# Fitting a minibinder to a DUF2442 domain

A tryptophan sits in a surface loop of the target, a DUF2442 domain-containing protein from Methylococcaceae. Around it lie acidic side chains, loop backbone and a helix bearing a tyrosine. All structures here were modeled, so every effect on binding is a prediction rather than a measurement.

Target sequence: MILKITHIEHVQTYLLKLTFNNGTTGIVDVIQSLWGEVFEPLRNLELFNQFRLDPELGTIAWPNGADLAPEYLYQLMISGHSADCNTYSDET

Starting binder, 87 residues: QRLRRKIIRIKLKIYLFFGKRNILPPGAKIEQVSENLIKIKLGGMFLLIIGGRVIPRKANYSFVADINDEEEILKKAEEIVKEILNQ

The two are predicted to dock like this:
């Protein structure tokens, strides 16, 4: 099955509740993904908040031409945190 | 219209290409440089799946290719895979 996003709920700031075509749903924090030439501009909430579900891509896309890959978002969701997230003192 | 669909097809092929290699780009941005040339930008927090672990890797890559030359596009993506694996 090719993974696709079927629903996006904006929880707050950079937190998105995603539903995938395999029936899975969960919350991802994408802030740590928003760096580098492509994604740094999306740290501006005025632009971030303009996301749309693009039905042809099957994923979240922004007006500046950026999108996030469904498999990438799925891995963020099941891993439980952003790739560069600081976890504090009780990580054990 | 036709350009948009070509760009979408290229993005999906790139995502599938990297996914088969357990190297997940966060996404892509594709810009038209000239009539047949596009600039493909990949980055910035890749996720590498190694031995069941998910390892974040900061990286930004871009390259120019002919929008109608899928073989060239995937060949350049393979060069990126080799570079990431050599880090």

The binder met this site with its first helix, a loop and several strands. At each step, a script made swaps in the incumbent, the best design so far, and the variant was compared with it.

## Step 1

Ile8Val shortened a helix residue lying against target Glu56 and Leu57. Met45Lys replaced a strand residue touching target Trp35, and Ser62Glu changed one without a steady partner.

The variant came out ahead in the prediction and became the incumbent. Val8 kept the same neighbors, Lys45 only grazed the target, and Glu62 sat near the like charge of target Glu37. Contacts gained elsewhere, binder Tyr15 with target Pro70 and binder Val54 with target Gln75, may have helped.

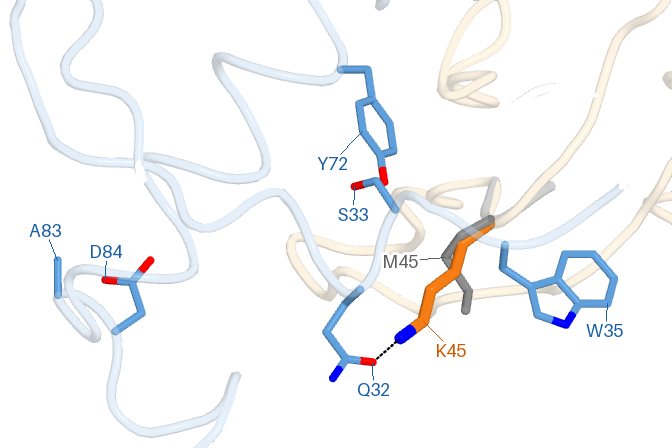
Met45Lys, with the old side chain gray, the new one orange, and target residues including Gln32, Trp35 and Tyr72 blue. In every panel, a dashed line is a polar contact in that particular model; the text counts only contacts that most of the models share.

## Step 2

Ile49Leu reshaped a strand residue resting on target Gln75. Asn60Glu lengthened one that skimmed the target's Trp35–Glu37 loop.

Predicted affinity increased, and both swaps were carried forward. Leu49 still met Gln75, while Glu60 lay against target Gly36 and hydrogen-bonded to the backbone of Glu37. Its extra reach plausibly outweighed the nearby negative charge.

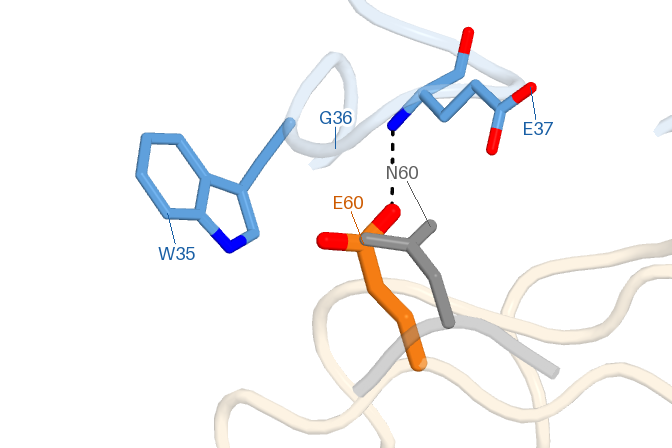
Asn60Glu beside target Trp35, Gly36 and Glu37.

## Step 3

Tyr15Arg replaced a helix residue that hydrogen-bonded to target Asp67 and touched Ala69 and Pro70. Gly43Leu and Ile55Val altered strand positions with only glancing contacts.

The set was predicted to be very damaging. Arg15 bonded to the backbone of target Leu57 instead, Leu43 pressed on target Glu37 and Val38, and Val55 had no steady partner. Binder Lys11 and Leu12 lost contacts, suggesting a disturbed helix, though no single swap could be blamed.

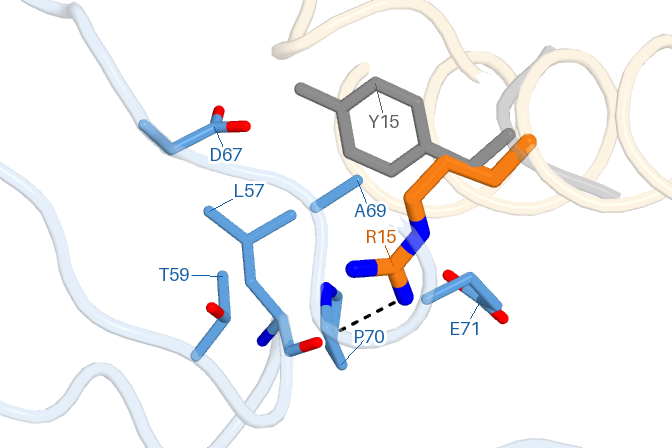
Tyr15Arg among target Leu57, Asp67, Ala69 and Pro70.

## Step 4

Pro26His changed a loop residue nestled against target Phe39 and Tyr72. Glu60Asp shortened the side chain reaching the backbone of target Glu37.

This pair was far inferior by the score. His26 kept the aromatic neighbors and added a hydrogen bond to the backbone of target Ser33, but Asp60 lost its own bond. Shorter reach or the loss of proline's rigidity may have mattered more than the addition.

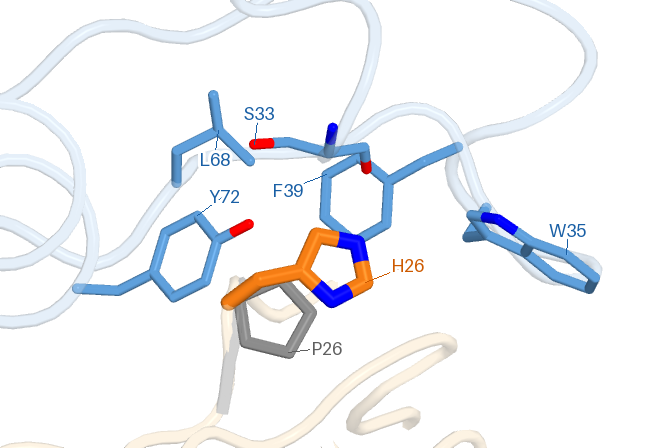
Pro26His with target Ser33, Phe39, Leu68 and Tyr72.

## Step 5

Arg4Ser removed the helix residue that formed salt bridges with target Asp54 and Glu56. Leu49Phe and Val54Ser replaced strand residues lying on target Gln75.

Predicted affinity decreased sharply, and the binder shifted. Neither serine held a contact, and Phe49 merely brushed target Tyr72. Losing both charge pairing and aliphatic packing probably loosened separate parts of the interface.

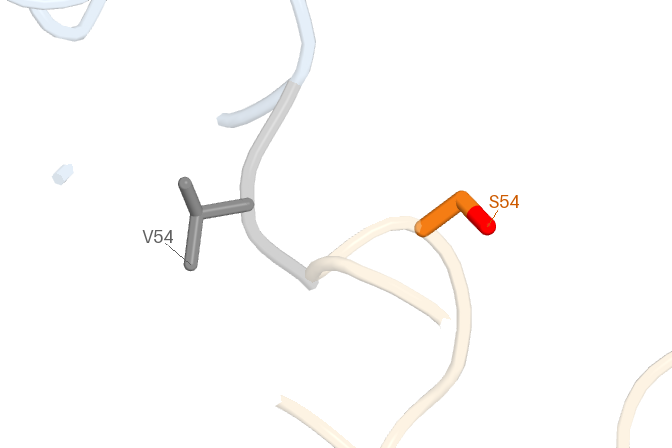
Val54Ser, with the old binder laid onto the new pose and no target residue near enough to draw.

## Step 6

Gly43Val added bulk near target Val38 and Phe39, and Val54Ile enlarged a residue touching target Gln75. Arg57Ala trimmed a strand residue with no steady partner.

The variant fell far behind in the prediction. Ile54 retained Gln75, Val43 made only faint contacts, and Ala57 made no lasting ones. Binder Ala28 lost its backbone bond to target Asp67. As in step 3, a side chain at 43 may have hindered close approach.

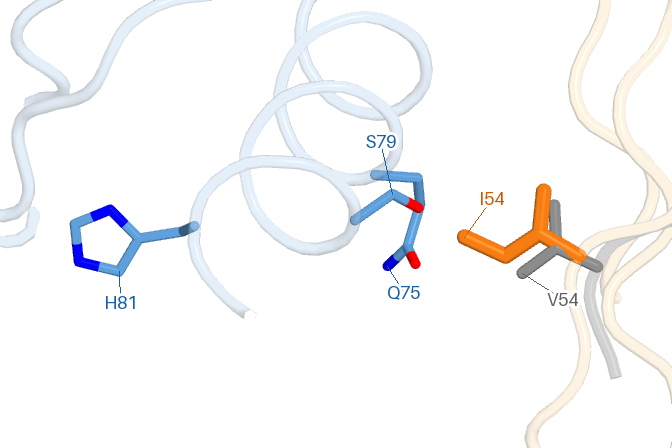
Val54Ile near target Gln75, Ser79 and His81.

## Step 7

Pro25Phe and Ala28His both altered the binder's loop. Pro25 had skimmed target Ala69 and Tyr72, while Ala28 shared a backbone hydrogen bond with target Asp67.

The swaps were expected to reduce affinity greatly. Neither ring packed firmly, the backbone bond vanished, and binder Tyr15 lost some packing. The loop's shape may have depended on its compact residues.

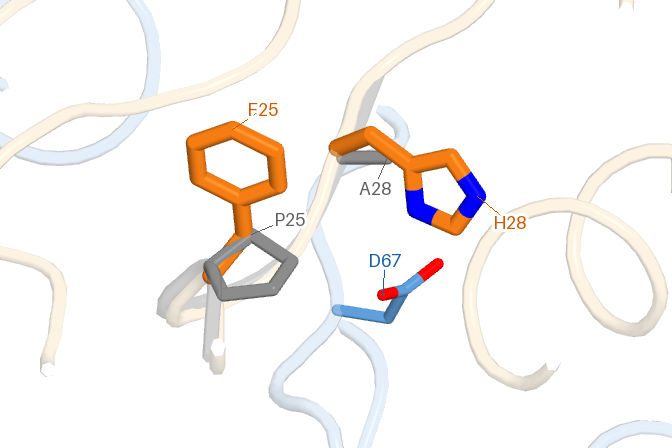
Ala28His and Pro25Phe with target Asp67.

## Step 8

Val8Pro changed the helix beside target Glu56 and Leu57. In the loop, Leu24Lys replaced a residue spanning target Glu71, Tyr72 and Gln75, and Pro25Ile replaced its lightly engaged neighbor.

The result was much inferior by the score. Pro8 kept its neighbors, but the binder moved and its Arg4 salt bridges broke, perhaps because proline distorts helices. Lys24 retained only Tyr72, and Ile25 added nothing.

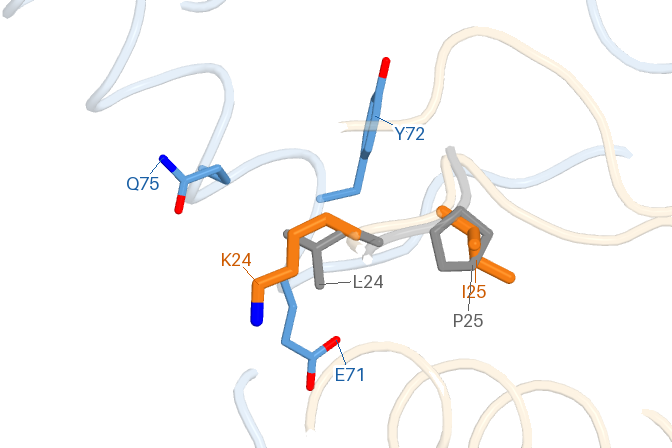
Leu24Lys and Pro25Ile with target Glu71, Tyr72 and Gln75.

## Step 9

Lys29Phe replaced a strand residue that touched target Val38 and bonded to the backbone of Asn64. Arg53Lys changed one that grazed target Tyr88.

The pair was predicted to be tolerated, and the incumbent stayed. Phe29 lay on target Val38 and Gly65, while Lys53 had no steady partner. The ring's packing may have offset lost hydrogen bonds, including binder Ala28's to target Asp67.

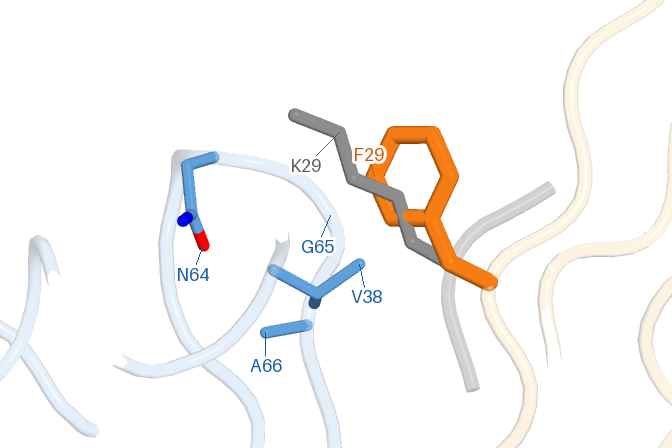
Lys29Phe beside target Val38, Asn64 and Gly65.

## Step 10

Tyr15Arg again removed the tyrosine bonded to target Asp67. Lys45Pro and Lys58Ile replaced strand lysines that respectively brushed and rested on target Trp35.

Predicted affinity was about unchanged, so the incumbent remained. Arg15 again reached the backbone of target Leu57. Ile58 left Trp35, but Pro45 settled against it and target Ser33, possibly compensating. Arg15 was thus acceptable in this company, casting suspicion on its partners in step 3.

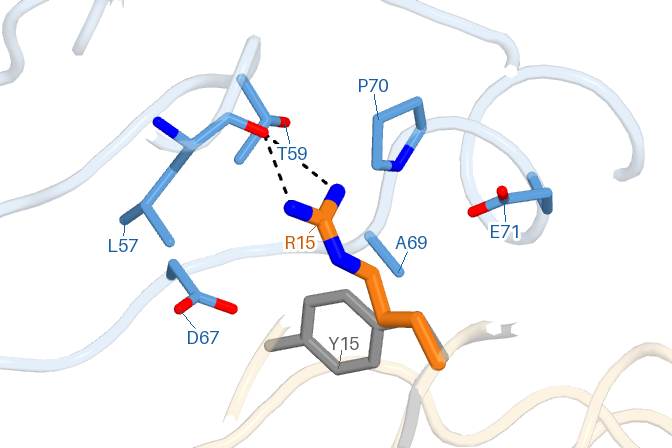
Tyr15Arg with target Leu57, Asp67, Ala69 and Pro70.

## Step 11

Lys41Asn removed a salt bridge to target Glu37, and Glu60Gln neutralized the residue bonded to that glutamate's backbone. Leu49Ser shrank the side chain on target Gln75.

The combination was predicted to be severely damaging. No reliable binding arrangement emerged, so new contacts could not be read. Weakening the hold on both Glu37 and Gln75 was a plausible cause.

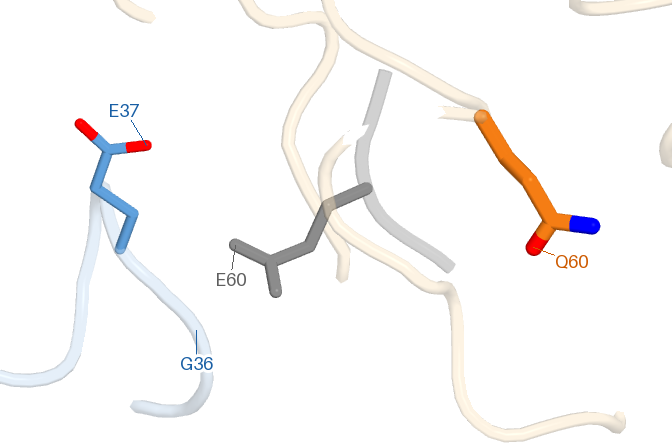
Glu60Gln, laid onto the earlier design's pose, near target Gly36 and Glu37.

## Step 12

Lys11Tyr replaced a helix residue that paired with target Asp67, touched Leu57 and bonded to the backbone of Gly65. Arg53Lys recurred near target Tyr88, and Glu62Leu removed the charge near target Glu37.

This variant came out far behind in the prediction, and its placement was uncertain. Since Arg53Lys had been tolerated in step 9, the loss of Lys11's charge pairing was a likelier cause, although Leu62 could not be excluded.

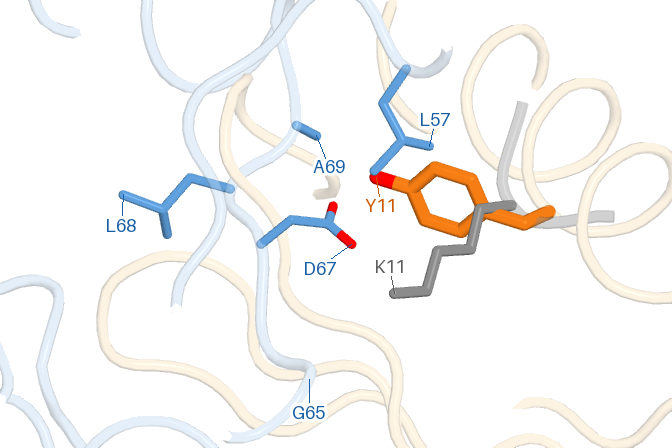
Lys11Tyr, laid onto the earlier design's pose, among target Leu57, Gly65 and Asp67.

## Step 13

Tyr15Asp put an acid in place of target Asp67's hydrogen-bond partner. Leu24Pro changed the loop residue spanning target Glu71, Tyr72 and Gln75, and Lys45Phe replaced a lightly engaged lysine near target Trp35.

Predicted affinity decreased steeply. Phe45 packed against target Gln32 and Ser33, but Pro24 lost Gln75 and Asp15 scarcely reached the target. Unlike tyrosine or arginine, aspartate was short and probably repelled by this acidic patch.

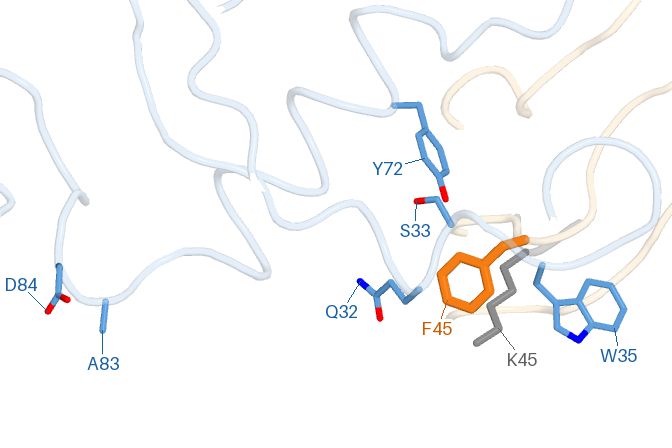
Lys45Phe with target Gln32, Ser33, Trp35 and Tyr72.

## Step 14

Lys58Ile again replaced the lysine on target Trp35. Glu60Asn undid the swap that had reached the backbone of target Glu37.

Together they were expected to reduce affinity substantially. Ile58 held no steady contact, and Asn60 only skimmed the loop. Ile58 had been tolerated alongside Glu60 and Pro45, so leaving this loop with neither partner was the likely problem.

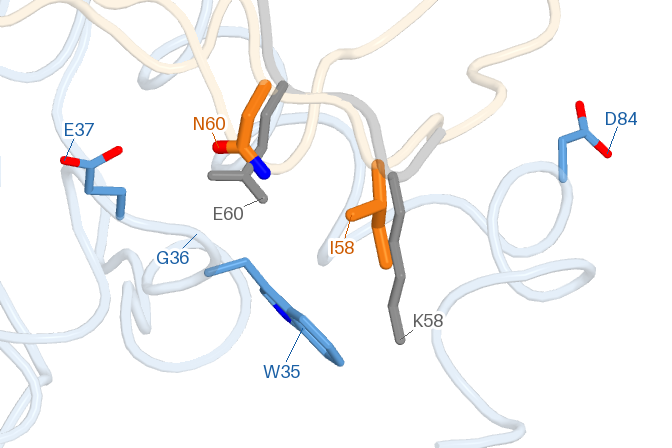
Glu60Asn and Lys58Ile near target Trp35, Gly36 and Glu37.

## Step 15

Lys29Thr shortened the residue touching target Val38 and the backbone of Asn64. Lys41Arg changed the one that lay on target Glu37 and Val38 and paired with the former.

The variant was markedly inferior by the score. Arg41 kept the salt bridge but lost the packing. Thr29 kept Val38 but lost the hydrogen bond, without gaining target Gly65 as phenylalanine had. Close fit seemed to matter alongside charge.

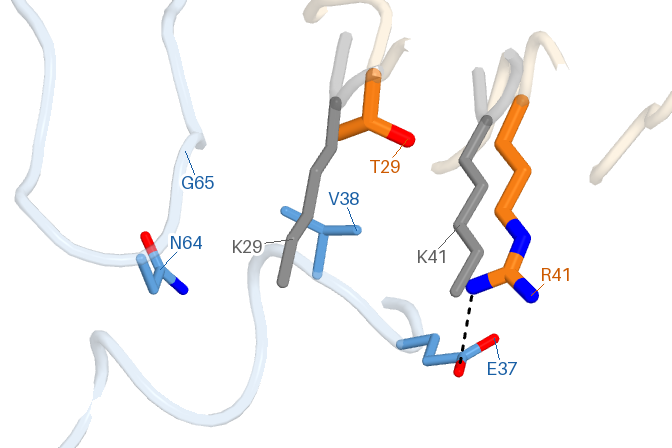
Lys29Thr and Lys41Arg with target Glu37, Val38, Asn64 and Gly65.

## Step 16

Gly19Leu added a side chain where the helix barely reached target Glu71. Ala28Pro changed the loop residue whose backbone bonded to target Asp67.

The pair was predicted to be advantageous and became the incumbent. Leu19 packed against Glu71. Pro28 made little contact, but binder Gly27 took over the backbone bond, while Lys11 and Tyr15 lost some packing. Leucine may have steadied the helix and proline the loop, though their contributions were not separated.

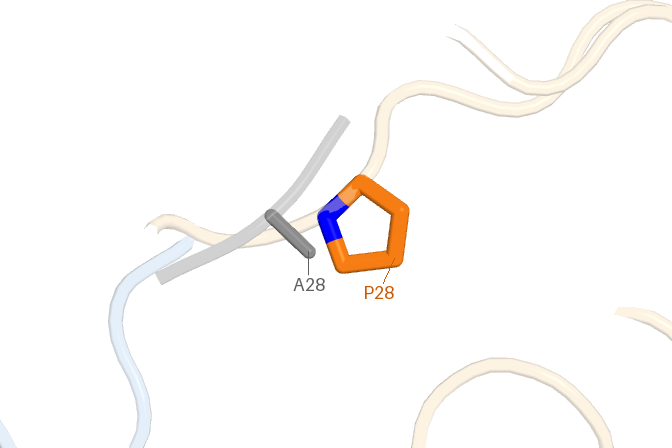
Ala28Pro, with no target residue near enough to draw.

## What this target wants from a binder

The design from step 16 was the best overall. It combined Ile8Val, Gly19Leu, Ala28Pro, Met45Lys, Ile49Leu, Asn60Glu and Ser62Glu, was confidently placed, and came out far ahead of the start in the prediction.

Final binder: QRLRRKIVRIKLKIYLFFLKRNILPPGPKIEQVSENLIKIKLGGKFLLLIGGRVIPRKAEYEFVADINDEEEILKKAEEIVKEILNQ

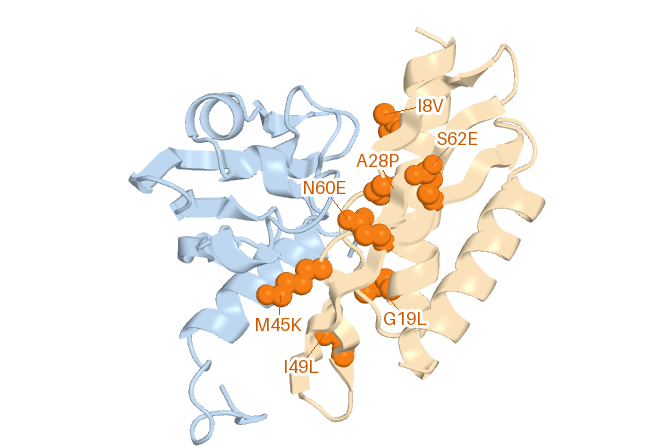
The final complex, with the target pale blue, the binder pale orange, and side chains differing from the start as orange spheres.

Because swaps came in groups, each preference was an inference. Along the binder's helix, the predictions favored positive charge: Arg4 for target Asp54 and Glu56, and Lys11 for target Asp67. Position 15 suited a long hydrogen-bond donor, and aliphatic residues at 8 and 12 covered target Leu57.

Against the target helix bearing Glu71, Tyr72 and Gln75, they favored leucines at binder positions 19, 24, 47 and 49, with valine at 54. The favored binder loop was proline-rich, with Pro26 on target Phe39 and a backbone bond to target Asp67.

At the target's Trp35–Val38 loop, they favored reach: Lys41 for a salt bridge, Glu60 for a backbone hydrogen bond, and lysine or phenylalanine at 29 for packing. Target Trp35 was met by binder Lys58, or by proline at 45.

The predictions discouraged bulk at binder position 43, large rings in its loop, proline at 8, an acid at 15, shorter residues at 60, and small polar replacements for its salt bridges or aliphatic contacts.